Side-chain preferences of a nanobody against a glyoxalase-like domain

The starting design is a nanobody (VHH) that rests all three of its complementarity-determining regions (CDRs) on a glyoxalase-like domain protein from Sphingomonadaceae. All structures and binding outcomes here are computational predictions, not measurements.

Target sequence: MLDYSKVFHTGVLVPDLDEAMAFYARTLGLKFAEPFTLEAFPVWTPEAGLKTITNRFTISCEGPVRLELQQGEAGSFFDAAASRGDHVGLWVDEVAGTVDDLTAQGWSVIAAGAAPEERWGPFAYVRPAGGGMVVELASSMLRPAFERWWQGGPLTLD

Starting nanobody: QVQLQESGGGLVQPGGSLTLSCAASGYSSDINGMGWFRQAPGKENEGVAAIGRRTGRTTYADSVKGRFTISRDNAKDTVYLRMNSLKPEDTAIYYCASAFFFSLGQGLLAYWGQGTQVTVSS

Structure prediction before any mutation:
């Protein structure tokens, strides 16, 4: 069962990360963590299977709920022009178990960090099959790295 | 917390063989794979081999393909790197990594071991 007290971000796909960061810094006063580039980022979707893409992202520093910005490779799930991946992100203790629970209850996986036979990996994007809000399930094992990152340190697991 | 302990490094003649092992503890179902990276003096860290946690799918750097074999003992949470036909260019510190993303790219949110030295010389 999802625990909505674990919401930590809203996520927005953008065509140009630096421009978006500057825009939100100017208009909303947001400060962002140092952008991180995933140069060989594995992403699975039902349509394309497992692909590797470049994805560049950041997150606002102040909580409790942060704004995540992602600039994804053209044509990928994270492409702002073609994707429906704007989302709410939650920490979960186990991604695959949470996906099992949700899919049994009429949700679908629309993207993930690994293929279904690898049991999804460290994140999954899920949506009700009849439409609705996109939710990102993020492994809580990554939380210490993200906390270090939005506090001005590197995005590392120590 | 994942903890990784490498062993099996050492000095070996060109053409020789070594097997490295990496024992993992605290391993999570969300972790996607394990692999070996290496760093020679004055060079960048490079990915050597990786193995998928559930499928056992393997990936190798071109420089080691055909000579190195990565394998896993699921019962012991241990990953092995069998290195055959070793060359002086294989001399490096070899690091085990447990990554959330299955890739030989840069470190992708991974836990790292302390490293084990492999030296190939006469």
């Amino acid at each position: 069962m999802l625990d909505y007290s674990k919401v930590f971000h809203t996520g927005v796909l953008v065509p140009d990360l630096d421009e978006a960061m500057a825009f939100y810094a100017r208009t909303l006063g947001l400060k962002f963590a140092e952008p991180f580039t995933l140069e060989a980022f594995p992403v699975w979707t039902p349509e394309a299977g497992l692909k590797t893409i470049t994805n560049r992202f950041t997150i606002s520093c102040e909580g409790p709920v942060r704004l995540e910005l992602q600039q994804g490779e053209a044509g990928s799930f994270f492409d702002a022009a073609a994707s429906r991946g704007d989302h709410v992100g939650l920490w979960v203790d186990e991604v695959a178990g949470t996906v099992d629970d949700l899919t049994a209850q009429g949700w679908s996986v629309i993207a993930a960090g690994a293929a279904p036979e690898e049991r999804w990996g460290p994140f999954a994007y899920v949506r009700p099959a009849g439409g609705g809000m996109v939710v990102e399930l993020a492994s809580s094992m990554l939380r210490p790295a993200f906390e270090r990152w939005w506090q001005g340190g590197p995005l590392t697991l120590d | 917390q994942v903890q990784l302990q490498e062993s099996g490094g050492g000095l070996v003649q060109p053409g020789g063989s070594l097997t490295l092992s990496c024992a993992a503890s605290g391993y999570s179902s969300d972790i996607n794979g394990m692999g070996w990276f290496r760093q020679a003096p004055g060079k960048e860290n490079e990915g050597v081999a990786a193995i998928g946690r559930r499928t056992g799918r393997t990936t190798y750097a071109d420089s080691v393909k055909g000579r190195f074999t990565i394998s896993r003992d699921n019962a012991k949470d241990t990953v092995y790197l069998r290195m055959n036909s070793l060359k002086p260019e294989d001399t490096a510190i070899y690091y085990c990594a447990s990554a959330f993303f299955f890739s030989l790219g840069q470190g992708l949110l991974a836990y790292w071991g302390q490293g084990t030295q492999v030296t190939v010389s006469s």

Numbering runs sequentially along each chain and follows no antibody scheme. In CDR1, Asp30 hydrogen-bonds to target Val95 and Ser139, while Ser28 and Ile31 lie against target Met141. In CDR2, Arg54 and Thr55 hydrogen-bond to target Glu118. CDR3 lays Phe100, Phe101, Leu109 and Tyr111 across a largely hydrophobic surface. Each candidate is built from the best design so far, the incumbent, and compared with it.

1. The first candidate has valine in place of Gln106, which grazes target Phe36, Thr37 and Glu39, and methionine in place of Tyr111, which rests on target Leu157. The pair is expected to leave binding about unchanged, and the starting design stays. Val106 only brushes target Leu38 and Ala40, Met111 finds no steady partner, and CDR2 loses two backbone hydrogen bonds to target Glu118. The contacts do not explain why these losses cost so little.

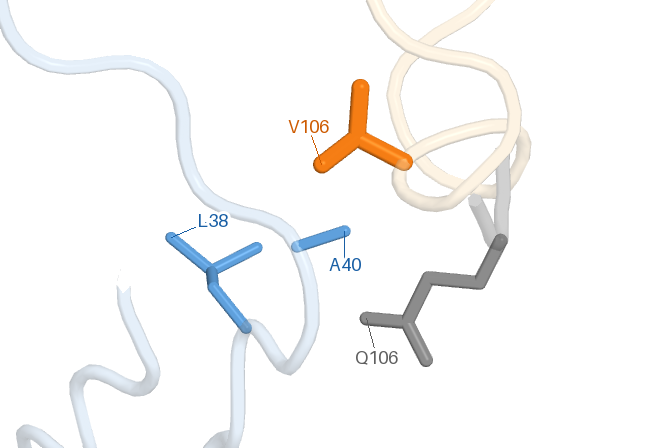
Valine in place of Gln106 near target Leu38 and Ala40, with the old side chain gray, the new one orange and target residues blue. These views use one predicted model apiece and draw its polar contacts as dashes; the text counts only contacts that most of the models share.

2. Threonine goes in place of both Asp30, the partner of target Val95 and Ser139, and Tyr111, the partner of target Leu157. This binder is predicted to underperform the incumbent. No reliable pose emerges. Threonine offers neither a carboxylate nor a ring, and either loss could be responsible.

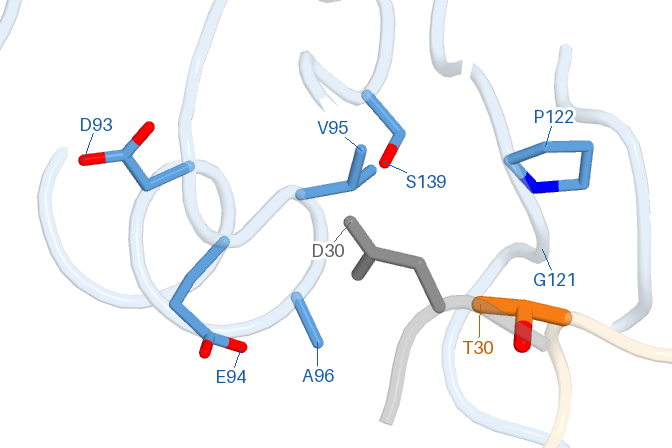
Threonine in place of Asp30, with target Val95 and Ser139.

3. In CDR1, tyrosine stands in place of the hydrogen-bonding Asp30, and leucine in place of Ile31, which meets target Met141. Against the target, the variant is predicted to fare worse than the incumbent. Its placement is uncertain. A bulky ring may suit the aspartate's site poorly, but the leucine's share is unknown.

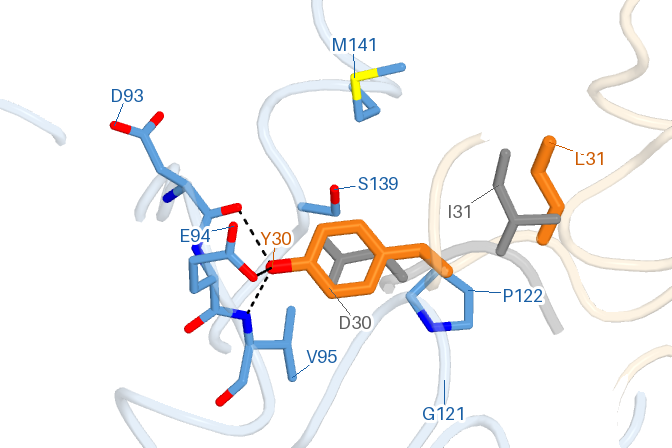
Tyrosine in place of Asp30 and leucine in place of Ile31, with target Val95, Ser139 and Met141.

4. Lysine is put in place of Thr55, which bonds to target Glu118, and leucine in place of Phe101, which sits against target Phe41, Pro42, Pro122 and Phe123. Together they are expected to weaken binding. The binder takes up no dependable position. Lysine might complement the glutamate but removes a hydroxyl, while leucine presumably fills the ring-lined patch less well.

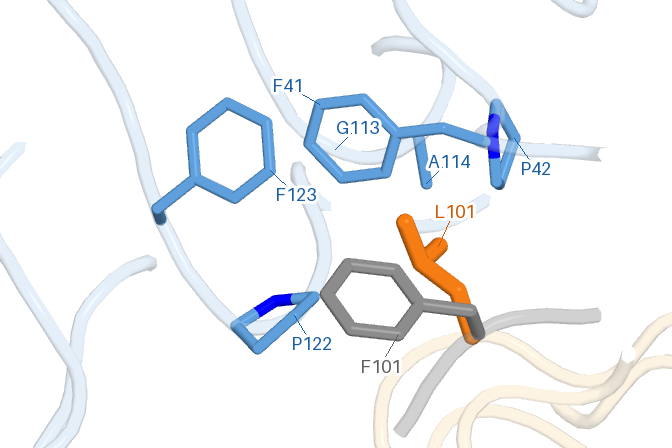
Leucine in place of Phe101, overlaid on the earlier pose with target Phe41, Pro42, Pro122 and Phe123.

5. This candidate has lysine in place of Gly105, a CDR3 residue with no steady target contact. It is predicted to outperform the incumbent, and Lys105 is carried forward. The new side chain just reaches target Glu39. Attraction between opposite charges is a plausible reason, although no salt bridge appears.

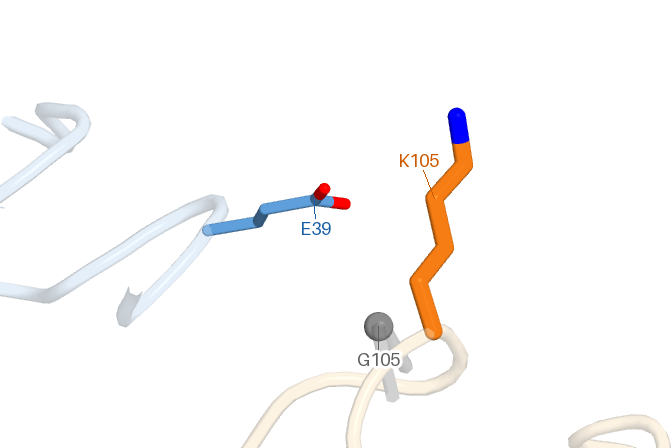
Lysine in place of Gly105, with target Glu39.

6. Methionine in place of Tyr111 is now tried alone, in an incumbent whose tyrosine touches both target Met141 and Leu157. Predicted binding is worse. Met111 keeps only the contact with target Leu157, suggesting that a broad ring spans the two residues better than a narrow, flexible chain.

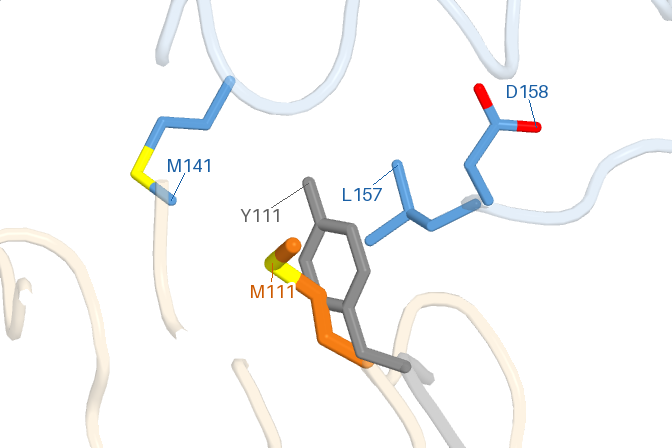
Methionine in place of Tyr111, with target Met141 and Leu157.

7. CDR3 receives asparagine in place of Leu108, which lies on target Phe36, and valine in place of Leu109, which lies on target Leu155. The expected effect is a large weakening of binding. No trustworthy pose is found. Both substitutions reduce hydrophobic surface, and their effects cannot be separated.

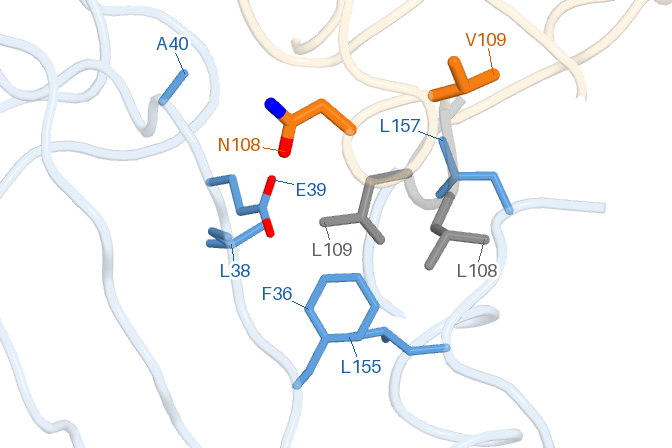
Asparagine in place of Leu108 and valine in place of Leu109, overlaid on the earlier pose with target Phe36 and Leu155.

8. Leucine goes in place of Gly52, a CDR2 residue without a steady partner, and glycine in place of Leu108, the neighbour of target Phe36. The binder is predicted to outperform the incumbent, and both substitutions are kept. Leu52 settles against target Glu118, while Gly108 skims target Phe36, Leu155 and Thr156. Added packing or a freer CDR3 backbone could explain the gain. Leu108 appears dispensable here, which casts suspicion on Val109 in the previous candidate.

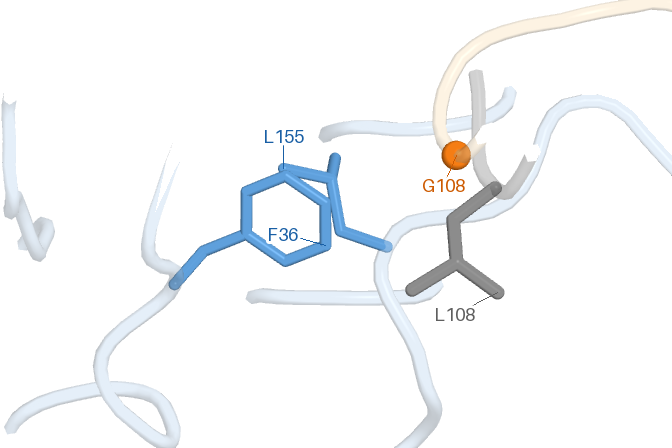
Glycine in place of Leu108, with target Phe36 and Leu155.

9. Tyrosine in place of Asp30 is tested alone. The aspartate contacts target Glu94 and hydrogen-bonds to target Ser139 and the Val95 backbone. The variant is predicted to perform worse than the incumbent. The binder shifts, and Tyr30 lies against target Gly121, Pro122, Ser139 and Met141 without either hydrogen bond. Arg54 gains a salt bridge to target Glu118, but Ser28 and Leu52 lose their packing. The new contacts apparently cannot replace the polar anchor.

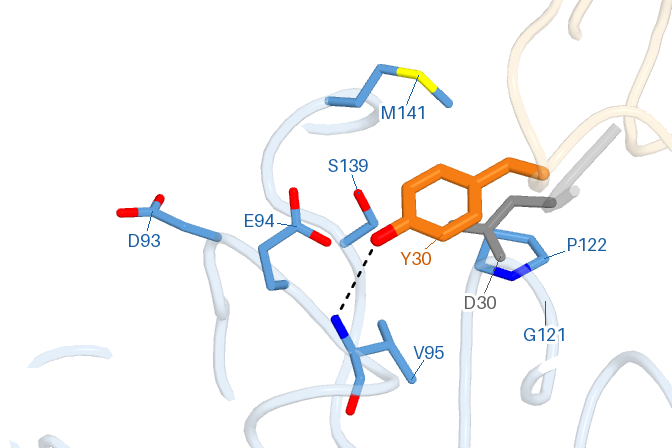
Tyrosine in place of Asp30, with target Val95, Pro122, Ser139 and Met141 and the old binder overlaid on the new pose.

10. Methionine is put in place of the same Asp30, with its bonds to target Val95 and Ser139. It is expected to weaken binding greatly. The pose again moves, leaving Met30 on target Pro122 and Met141, with both hydrogen bonds gone. Like tyrosine, it suggests that hydrophobic packing is a poor exchange for a short hydrogen-bond acceptor here.

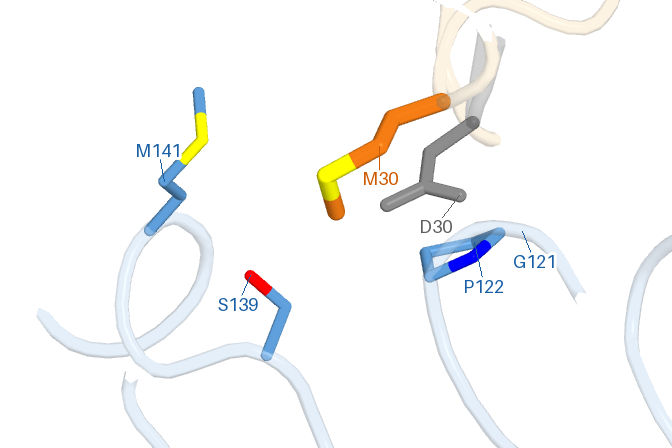
Methionine in place of Asp30, with target Pro122, Ser139 and Met141 and the old binder overlaid on the new pose.

11. CDR2 takes asparagine in place of Arg53, which only grazes target Glu118. This binder is predicted to roughly match the incumbent, which stays. Asn53 is equally peripheral, so the charge here probably matters little. Arg57 gains a salt bridge to target Glu117 and Gln106 a hydrogen bond to the target Glu39 backbone, without evident benefit.

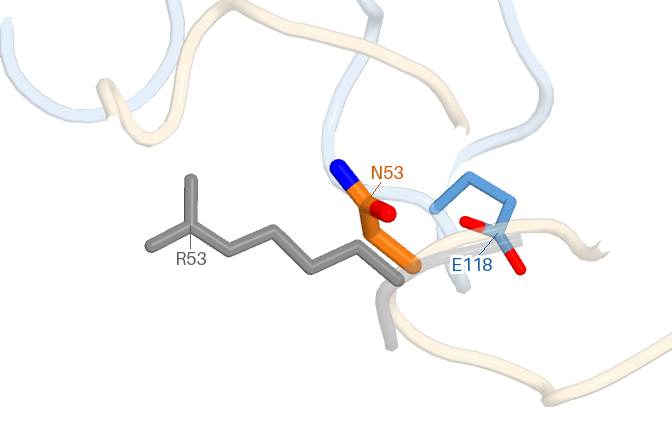
Asparagine in place of Arg53, with target Glu118.

12. Threonine stands in place of Arg54, which lies along target Glu118 and the like-charged Arg119, and valine in place of Leu109, the partner of target Leu155. The variant is predicted to perform far worse than the incumbent. It has no reliable pose, so any relief of charge repulsion is apparently outweighed. Val109 has now accompanied two large losses, though it is never tested alone.

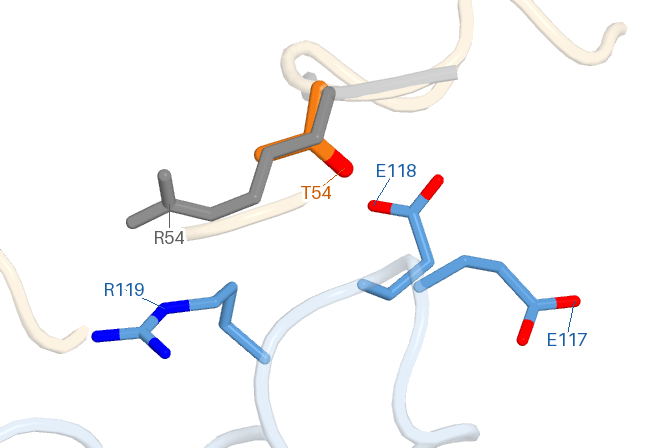
Threonine in place of Arg54, overlaid on the earlier pose with target Glu118 and Arg119.

13. Alanine goes in place of Gly33, which has no steady target contact, and asparagine in place of Gln106, which now touches target Leu38 and bonds to the target Thr37 backbone. The pair is expected to strengthen binding, and both are carried forward. Neither new residue has a steady partner, but Ile31 regains target Met141 and Gly108 forms a backbone-to-backbone hydrogen bond with target Leu157. The benefit may come indirectly, through loop shape.

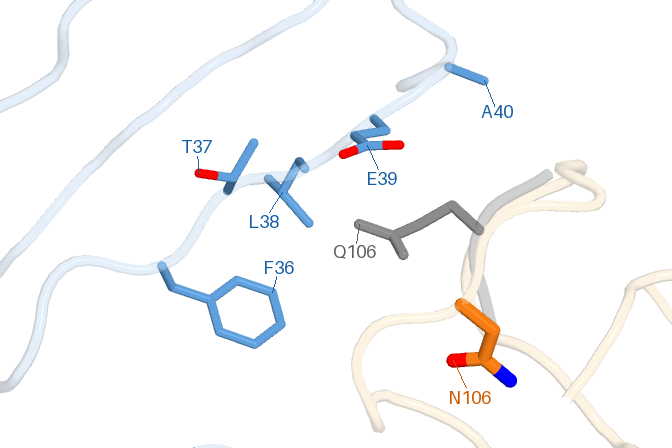
Asparagine in place of Gln106, with target Thr37, Leu38 and Glu39.

14. This candidate has valine in place of Tyr111, which bridges target Met141 and Leu157. It is predicted to underperform the incumbent. Val111 scarcely reaches target Leu157 and misses Met141. As with methionine, hydrophobicity without the ring's breadth seems insufficient.

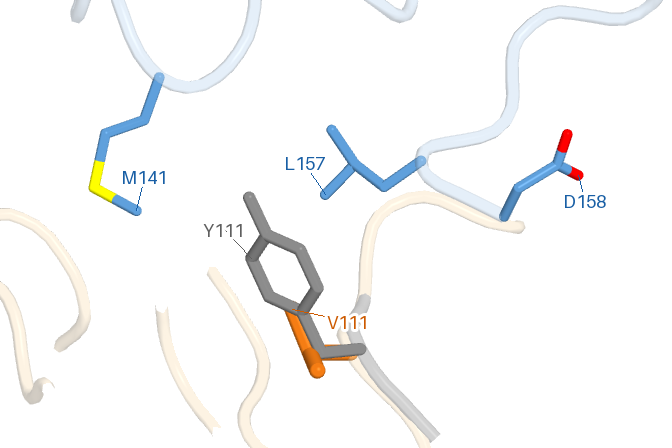
Valine in place of Tyr111, with target Met141 and Leu157.

15. Proline is put in place of Ser29, which brushes target Glu94, and tryptophan in place of Phe100, which nestles among target Pro122, Met141, Leu142 and Leu157. Predicted binding is far worse than the incumbent's. Pro29 rests on target Glu94 and Trp100 keeps all four partners, but Ser103, Lys105 and Gly108 lose their holds on target Ala40, Glu39 and Leu157, respectively. The larger ring may displace CDR3, although the proline could also be responsible.

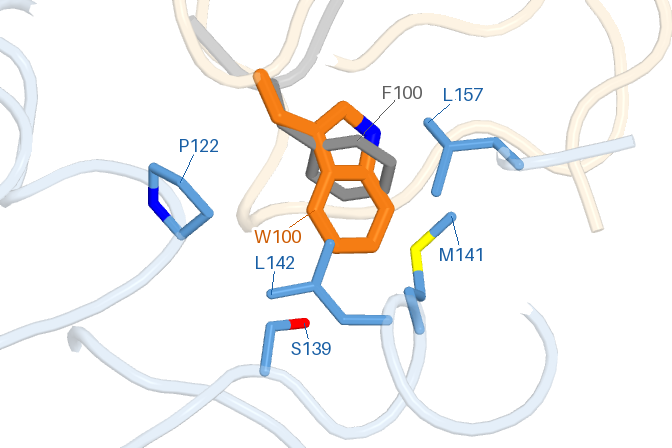
Tryptophan in place of Phe100, with target Pro122, Met141, Leu142 and Leu157.

16. CDR1 receives proline in place of Asn32, which touches target Gly121. The substitution is expected to strengthen binding and is kept. Pro32 lies against target Ala114, Gly121 and Pro122, while Arg54 gives up a hydrogen bond to the target Glu118 backbone. The compact ring probably suits these small nonpolar loop residues and may also stiffen CDR1.

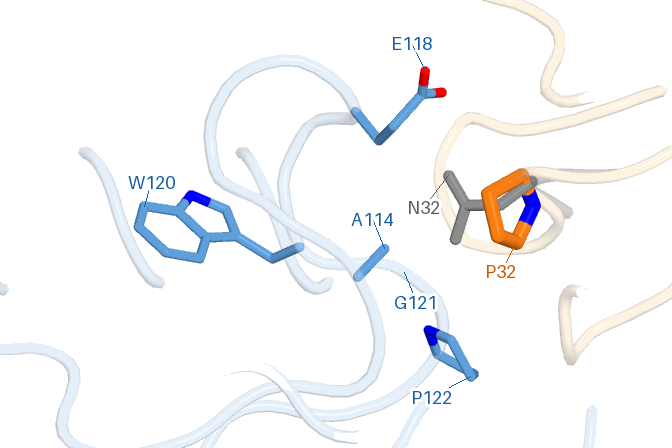
Proline in place of Asn32, with target Ala114, Gly121 and Pro122.

This last candidate is the best overall. It carries Pro32, Ala33, Leu52, Lys105, Asn106 and Gly108, has a confidently modelled interface, and is predicted to bind far better than the starting design.

Final nanobody: QVQLQESGGGLVQPGGSLTLSCAASGYSSDIPAMGWFRQAPGKENEGVAAILRRTGRTTYADSVKGRFTISRDNAKDTVYLRMNSLKPEDTAIYYCASAFFFSLKNGGLAYWGQGTQVTVSS

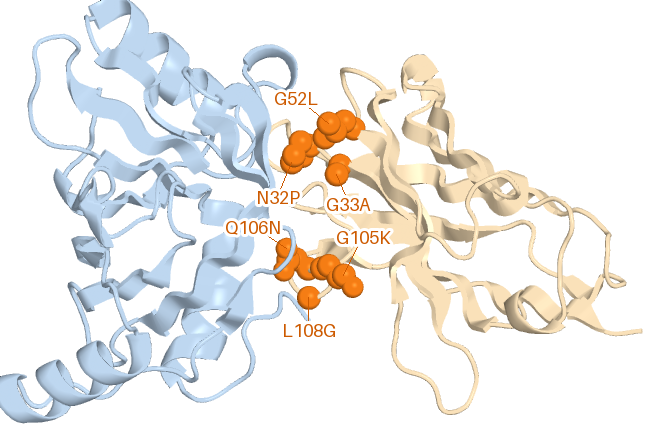
The final complex, with the target pale blue, the binder pale orange and side chains that differ from the start as orange spheres.

The predictions favor a hydrophobic CDR3 core flanked by polar anchors. Phe100 covers target Pro122, Met141 and Leu142, Phe101 meets target Phe41, Pro42 and Phe123, and Leu109 reaches target Leu155, although these three binder residues are only ever changed alongside another. Single substitutions give firmer support for aspartate at binder position 30, bonding to target Val95 and Ser139, and for tyrosine at 111, spanning target Met141 and Leu157. They also favor proline at 32, against the target loop around Gly121, and lysine at 105, near target Glu39. Leu52, Arg54 and Thr55 gather around target Glu118, while binder position 53 tolerates the loss of its charge.

The predictions disfavor bulky or hydrophobic replacements for Asp30 and smaller aliphatic replacements for Tyr111. With less certainty, they also argue against shortening Leu109 or enlarging Phe100.